Client: How does a small protein hold on to a mostly helical surface where lysines and arginines, with long greasy stems and charged tips, lie among exposed hydrophobic side chains? That is the problem posed by our target, a DUF3861 family protein from Gammaproteobacteria.

The target sequence is: MAKHNQYRVIVEQISDDNQAIKALSFEYEDREDLFKTIEAIGDHSEIDKGQAPRLTLALRLLGPMMMAERKHELFKDFIPHFKTFMQNLKSKVKSAKPAS

The starting minibinder is: DYGNVTVSRNDYMATIDADGGDDDILIHFERSFLEDNDFSVKFYFADGSTEEYYFKNYDYNKLVSEVARIAKKYGIKKAMKKVKKEYKKALSQ

Predicted starting complex, target first:
């Protein structure tokens, strides 16, 4: 069995007075190091670095959920496109890294 | 041949999907963003449970090909056994 990283995501809706109106949280497991992946995408994807946290988290959350629900009509036709997107993103990140 | 087994693969992700019956199982391969020769293999079962195996410094394309071949010829359960067998061998080396 592979070791998993445990993550907690906390989302708060904030009022004009900067007070939390609503909040939710959830936990998820991921074999990948989320923070190192955010850094790699931010540094090497040519996507704006400020967007890397939201992009990376969204991708790590979406992938496993779609695979678990792969027969759902929304996901069935989309999964091949997701795989292509991930291949292109991973390739861009890896090819941009300097050789050591 | 198991005609309900669909294989979809590229250099960074692959799925071997048995659709239908008591063997409603997906095998998902995903290469690491961070380590060039590392990848995970995750089983998705019909009851929503999962199992995941992380291969370090291992030949992704070779394993995908062999597991896909076994899934098509002998069924998805045999393909899962192949993954577990190869994982145990990788740990002992």
């Amino acid at each position: 069995m592979a070791k998993h990283n445990q993550y907690r995501v906390i989302v708060e809706q904030i009022s004009d007075d900067n007070q939390a109106i609503k909040a939710l949280s959830f936990e998820y497991e991921d074999r990948e190091d989320l923070f190192k992946t955010i850094e790699a995408i931010g540094d090497h994807s040519e996507i704006d670095k400020g967007q890397a946290p939201r992009l990376t988290l969204a991708l790590r959350l979406l992938g496993p959920m779609m695979m678990a629900e792969r027969k759902h009509e929304l996901f069935k036709d989309f999964i091949p496109h997701f795989k292509t997107f991930m291949q292109n993103l991973k390739s861009k990140v890896k090819s941009a890294k300097p050789a050591s | 041949d198991y005609g309900n087994v669909t294989v979809s693969r590229n250099d960074y992700m692959a799925t071997i999907d048995a659709d239908g019956g008591d063997d409603d199982i997906l095998i998902h391969f995903e290469r690491s963003f961070l380590e060039d020769n590392d990848f995970s293999v995750k089983f998705y079962f019909a009851d929503g449970s999962t199992e995941e195996y992380y291969f370090k410094n291992y030949d992704y394309n070779k394993l995908v090909s062999e597991v896909a071949r076994i899934a098509k010829k002998y069924g998805i359960k045999k393909a899962m056994k192949k993954v577990k067998k190869e994982y145990k061998k990788a740990l002992s080396q």

Consultant: All structures and binding outcomes here are computed predictions, with no experiments behind them. Each design mutates the current lead, meaning the best binder so far, and is judged against it.

Client: Does D36N improve predicted binding to the target?

Consultant: No, it's roughly neutral. In a binder loop, Asp36 forms a salt bridge with target Lys94, which the uncharged asparagine only grazes. Binder Ser40 meanwhile gains contact with target Arg31. The bridge seems to be worth little, as is common where water competes for the charges. The starting binder remains the current lead.

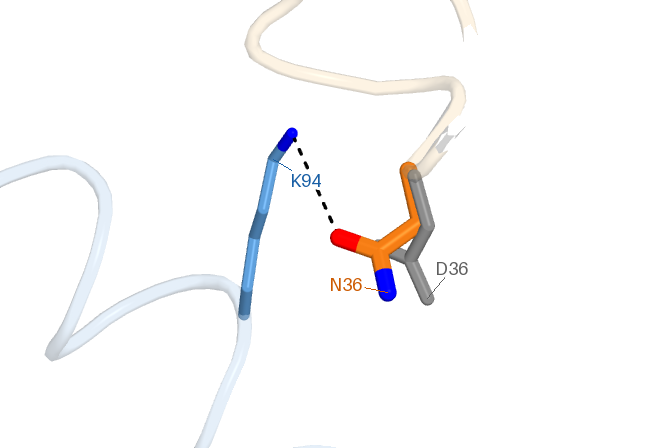
D36N beside target Lys94, with the old side chain gray, the new one orange and the target's residues blue. Here and below, any dashes link polar atoms that lie close in one sampled model; the description keeps to bonds found in a majority of the models.

Client: Would T15S/D36Y strengthen how the binder grips the target?

Consultant: Yes, it strengthens predicted binding and becomes the current lead. On binder strand 2, Ser15 keeps threonine's hydrogen bond to target Lys83 but sheds its packing against Met67 and Lys83. Tyr36 lies against target Lys94 in place of the salt bridge, and binder Asn10 loses its hydrogen bond to target Gln87. Either mutation, or both, could supply the gain.

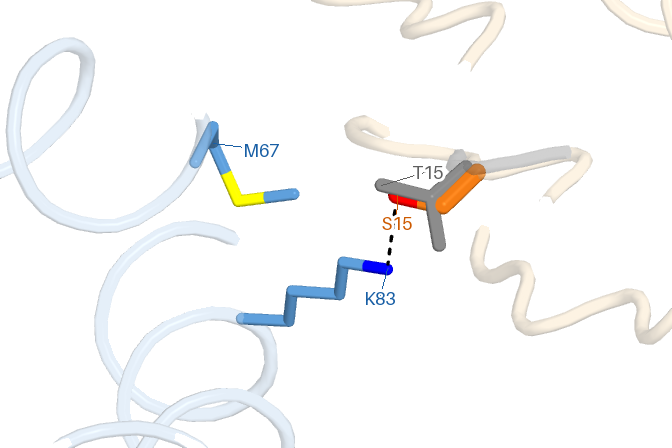
T15S with target Met67 and Lys83.

Client: Is binding preserved, improved, or reduced following L26W/L34Y?

Consultant: Reduced, by prediction. Trp26 on binder strand 3 covers target Met67 and Arg70, as leucine does. Loop residue Tyr34 stays against target Lys36 and adds a hydrogen bond from its backbone to Lys97, but binder Ser32 loses its bond to target Glu32. The larger rings may unsettle their neighbours without finding new surface to cover.

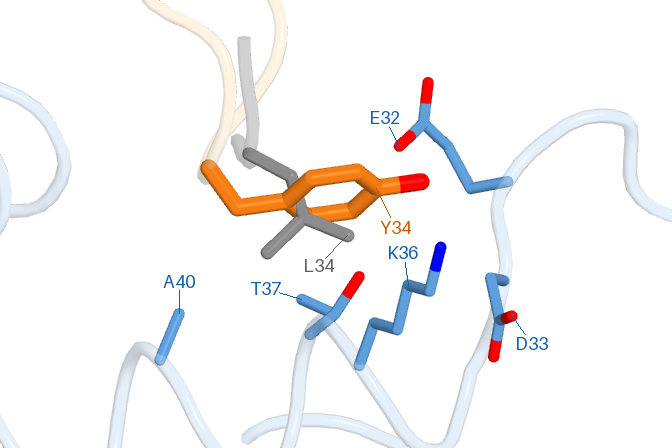
L34Y among target Glu32, Lys36, Thr37 and Ala40.

Client: We would like to know whether Y12D should be considered a downgrade from the current lead.

Consultant: No, it's predicted to be a lateral move, and it isn't kept. Binder loop residue Tyr12 rests on target Gln87, Lys90 and Ser91. Aspartate gives up Ser91 but forms a salt bridge with Lys90, so charge pairing plausibly makes up for the lost ring.

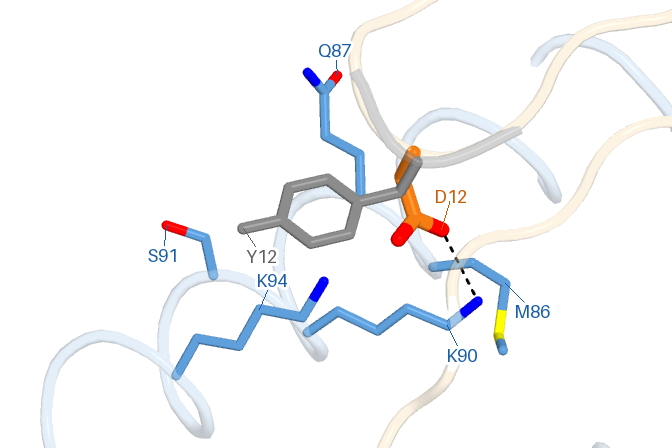
Y12D near target Gln87, Lys90 and Ser91.

Client: Does S8A/A14L improve binding?

Consultant: No, it makes predicted binding worse. On binder strand 1, Ala8 lacks the hydroxyl that bonds to target Lys83. On strand 2, Ala14 only skims that lysine, and leucine finds no lasting contact. The missing hydrogen bond is a likely cost, though the leucine may also contribute.

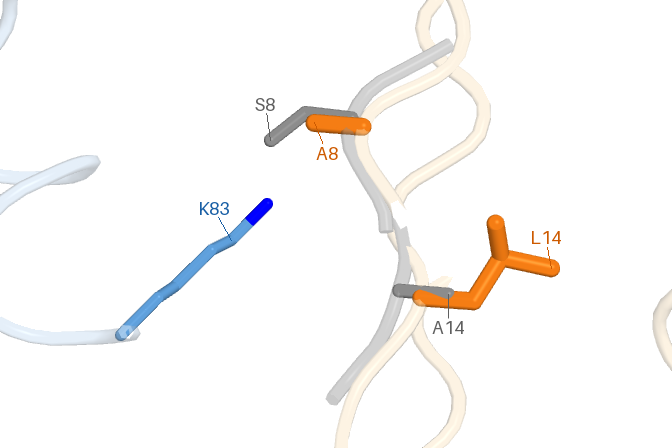
S8A/A14L beside target Lys83.

Client: Would L34F/E35W strengthen the grip?

Consultant: No, it weakens the modelled grip. In the binder loop, Phe34 extends leucine's contact with target Lys36 to Thr37 and Ala40, while position 35 has no settled partner before or after. Binder Ser32 again loses its bond to target Glu32, suggesting that the added packing comes at a price.

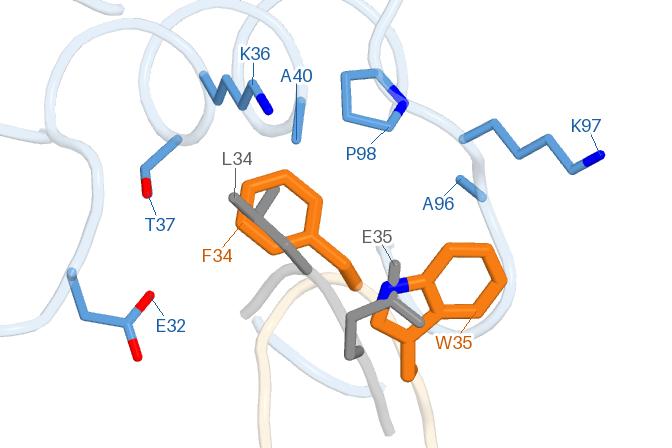
L34F/E35W with target Glu32, Lys36, Thr37, Ala40 and Lys97.

Client: Is binding preserved, improved, or reduced following S15W/Y36D?

Consultant: Greatly reduced, in the prediction. Trp15 trades serine's hydrogen bond to target Lys83 for packing against Met67, Ile79 and Lys83, and Asp36 restores the bridge to target Lys94. Nearby, binder Asn10 and Asp11 lose hydrogen bonds, and binder Met13 leaves target Phe82. The bulky indole may prop the sheet away, although undoing Tyr36 could matter too.

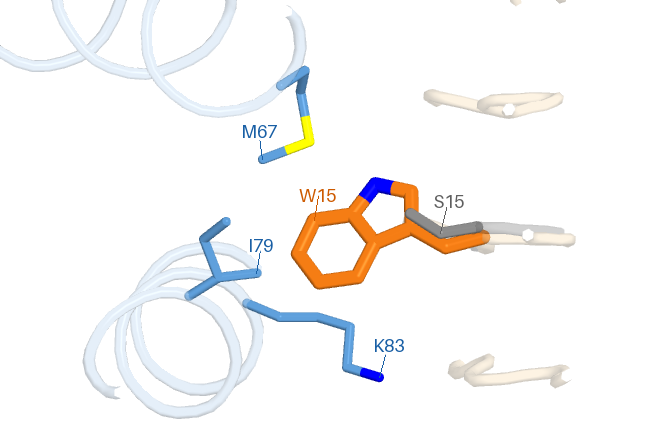
S15W with target Met67, Ile79 and Lys83.

Client: Should S15Y/D24H be considered a downgrade?

Consultant: Yes, a predicted downgrade. Tyr15 reaches target Ile79 but drops the hydrogen bond to Lys83. In a binder loop, Asp24 pairs with target Arg70 and Lys71, whereas the mostly neutral histidine offers only a hydrogen bond to Lys71. Both mutations sacrifice polar contacts with basic side chains, so either could be responsible.

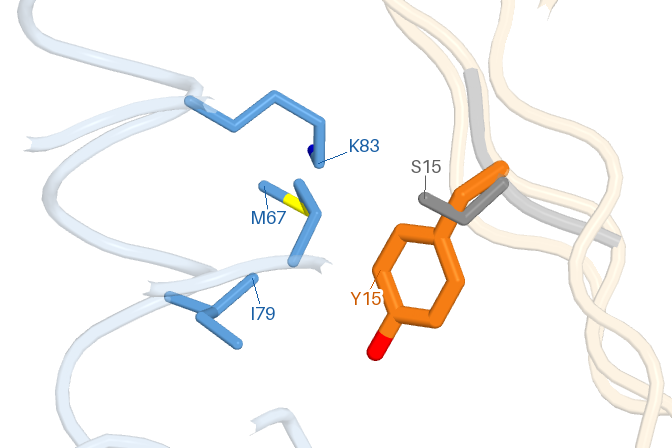
S15Y near target Met67, Ile79 and Lys83.

Client: Does M13G/Y44I improve binding?

Consultant: No, computed binding gets worse. Met13 on binder strand 2 lies against target Phe82, Lys83 and Met86, and glycine offers nothing in exchange. On strand 4, Ile44 keeps tyrosine's contact with target Met67 but not Ala68. Binder Ser8 and Asn10 also lose their bonds to target Lys83, perhaps because glycine loosens the sheet.

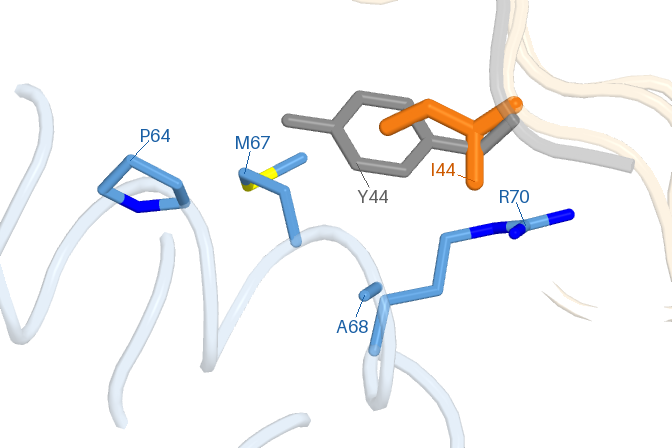
Y44I with target Pro64, Met67, Ala68 and Arg70.

Client: Would L26E/E51Y tighten the binder's hold?

Consultant: No, the predicted hold is far weaker. Glu26 gains a salt bridge to target Arg70 but abandons leucine's contact with Met67. On binder strand 5, Tyr51 loses glutamate's contact with target Met1, and neighbouring Glu52 loses its backbone pairing with target Ala2. Apparently the new charge pair cannot repay these combined losses.

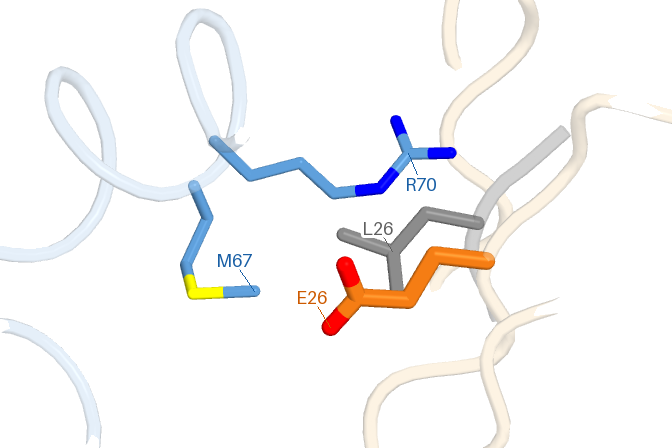
L26E beside target Met67 and Arg70.

Client: Is binding preserved, improved, or reduced following N10T?

Consultant: Predicted binding is reduced. Asn10 on binder strand 1 hydrogen-bonds to the backbone of target Lys83 and leans on Gln87. Threonine stays against Gln87 and bonds to it instead. Since this mutation comes alone, asparagine is the preferred residue here, possibly because the shorter, branched threonine has less reach.

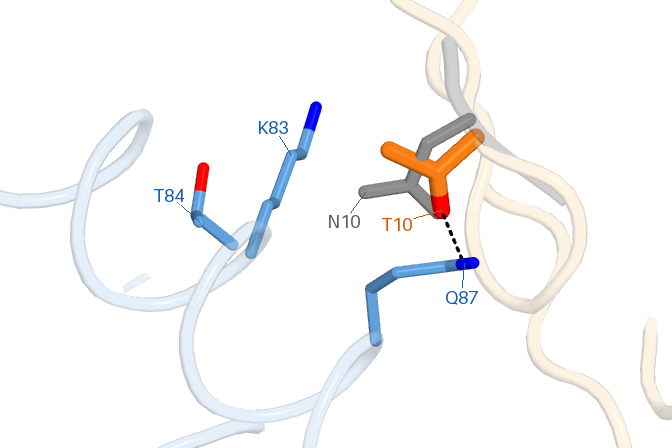
N10T with target Lys83, Thr84 and Gln87.

Client: We would like to know whether N10Q/Y12L counts as a downgrade.

Consultant: Yes, it's computed as a downgrade. The longer Gln10 still touches target Gln87 but misses the Lys83 backbone. Leu12 retains tyrosine's partners, reaches target Lys94 and bonds through its backbone to Gln87. However, binder Ser8 and Asp11 lose hydrogen bonds, which suggests a polar network sensitive to side-chain shape.

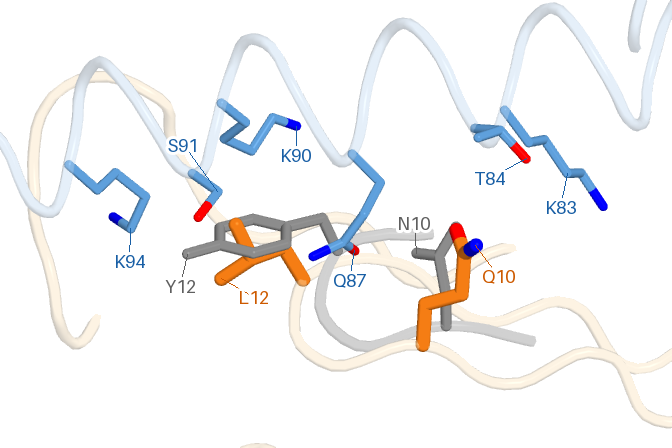
N10Q/Y12L along target Lys83, Gln87, Lys90, Ser91 and Lys94.

Client: Does D22E/F33L improve binding?

Consultant: Yes, predicted binding improves, and this design becomes the current lead. Both positions are in binder loops, and 22 has no stable target contact either way. Leu33 keeps phenylalanine's contacts with target Thr37, Ile41 and Lys90 and adds Val93, while giving up Met86, Leu89 and a backbone hydrogen bond to Glu32. Leucine may fit this hydrophobic patch more comfortably, but its effect can't be separated from that of Glu22.

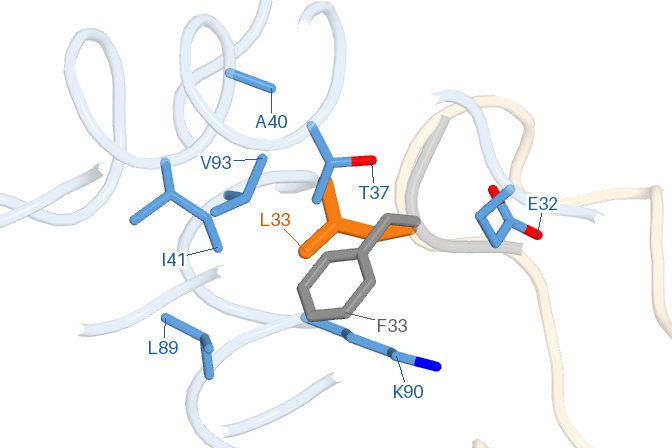
F33L among target Thr37, Ile41, Leu89, Lys90 and Val93.

Client: Would H28M strengthen the grip?

Consultant: No, predicted binding stays roughly where it is, so His28 remains. On binder strand 3, histidine sits against target Met67, and the flexible methionine reaches Lys83 as well. That extra contact brings no evident benefit, perhaps because it buries little surface.

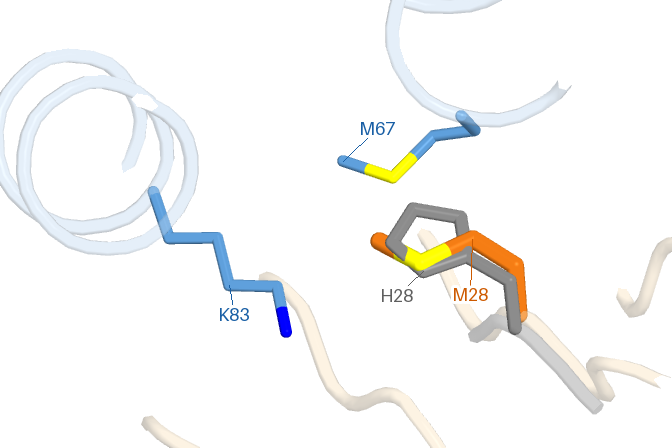
H28M beside target Met67 and Lys83.

Client: Is binding preserved, improved, or reduced following S15F/E30Q?

Consultant: Sharply reduced, as modelled. Phe15 meets target Met67, Ile79 and Lys83 but cannot make serine's hydrogen bond. On binder strand 3, Glu30 forms salt bridges with target Arg60 and Lys90, while neutral glutamine merely brushes Arg60. Lost charge pairing and added bulk may both contribute.

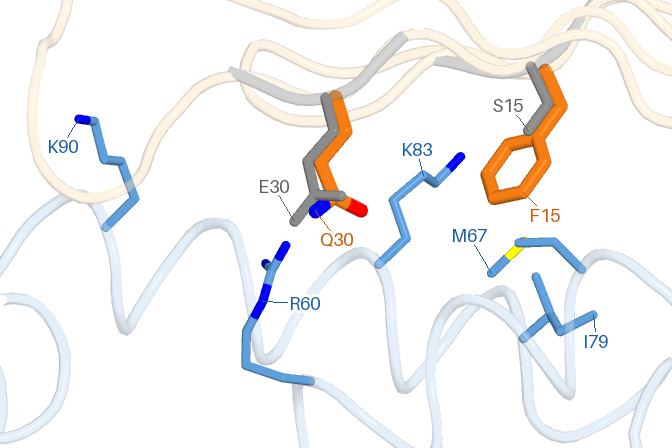
S15F/E30Q with target Arg60, Met67, Ile79, Lys83 and Lys90.

Client: Should we regard L34F/E52D as a downgrade from the current lead?

Consultant: Yes, an expected downgrade. Phe34 again spreads from target Lys36 onto Thr37 and Ala40, while binder Ser32 loses target Glu32 and binder Leu33 loses target Ile41. On strand 5, the shorter Asp52 keeps target His4 and gains a bridge to target Arg31, but forfeits the backbone bond with Ala2. Each mutation seems to gain contacts by disturbing others.

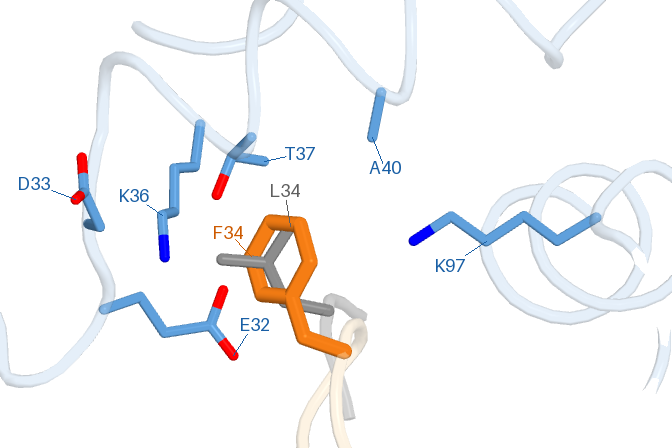
L34F near target Glu32, Lys36, Thr37 and Ala40.

Client: Does S15Y/Y87N improve binding?

Consultant: No, it makes modelled binding worse. Tyr15 replaces the hydrogen bond to target Lys83 with packing against Met67, Ile79 and Lys83. Binder Tyr87, in helix 2, hardly reaches target Met1, and asparagine makes no persistent contact. Crowding at 15 would fit the other aromatic designs, though each carries a second mutation.

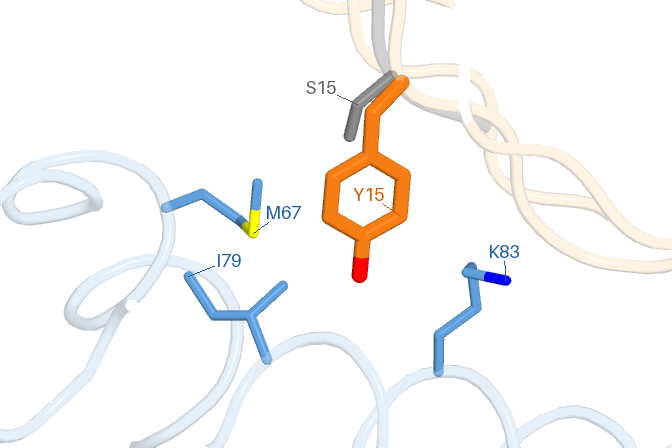
S15Y alongside target Met67, Ile79 and Lys83.

Client: Would A14Q/Y44F strengthen the binder's grip?

Consultant: No, it greatly weakens the predicted grip. Gln14 loses alanine's faint contact with target Lys83, while Phe44 covers target Met67 and Ala68 just as tyrosine does, despite lacking the hydroxyl. The contacts don't explain so large a drop.

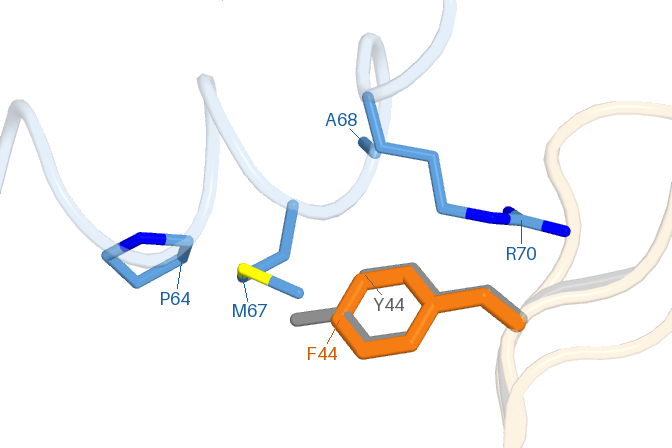
Y44F with target Pro64, Met67, Ala68 and Arg70.

Client: Is binding preserved, improved, or reduced following M13D?

Consultant: Improved, by prediction, making this the current lead. Asp13 gives up methionine's contacts with target Phe82 and Met86, but stays against Lys83 and forms a salt bridge with it. Binder Asn10 shifts its hydrogen bond from that lysine's backbone to target Gln87, so the backbone bond isn't indispensable. Unlike glycine, aspartate offers a complementary charge, which appears to outweigh the lost packing.

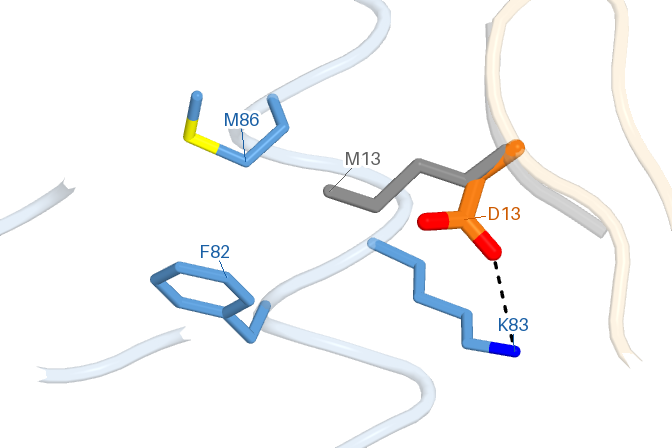
M13D beside target Phe82, Lys83 and Met86.

Client: Which design is best overall?

Consultant: The one carrying M13D/T15S/D22E/F33L/D36Y. It is predicted to bind far better than the starting binder, and its interface is modelled with confidence.

Its sequence is: DYGNVTVSRNDYDASIDADGGEDDILIHFERSLLEYNDFSVKFYFADGSTEEYYFKNYDYNKLVSEVARIAKKYGIKKAMKKVKKEYKKALSQ

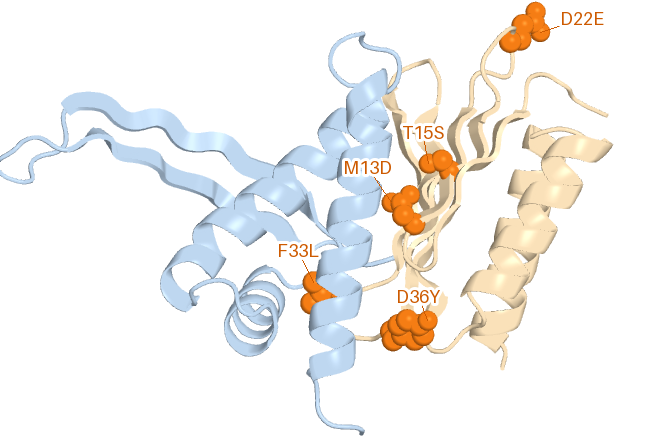
The whole final complex, with the target pale blue, the binder pale orange and side chains that differ from the start as orange spheres.

Client: What does this target want from a binder?

Consultant: The predictions favor acids facing its basic residues: binder Asp13 at target Lys83, Glu30 at Arg60 and Lys90, and binder Asp17, Asp19 and Asp24 around target Arg70 and Lys71. Near target Lys83 and Gln87, they favor small hydrogen-bonding side chains, namely binder Ser8, Asn10 and Ser15. Binder Glu52 holds the target's N-terminal loop at His4.

For packing, they favor binder Leu26 and Tyr44 over target Met67, and Leu33 against target Ile41 and Val93. Binder Leu34 and Tyr36 lie along target Lys36 and Lys94, respectively. There is some latitude at binder positions 12, which accepts aspartate, and 28, which accepts methionine.

They disfavor designs that put aromatic rings at binder positions 15 or 34, place glycine at 13, enlarge Ala14, neutralize Asp24 or Glu30, or replace Ser8, Asn10, Leu26 or Tyr44. Most of those warnings come from paired mutations, so individual blame is uncertain. Overall, the predictions favor side chains that match the local charge and space without displacing useful contacts nearby.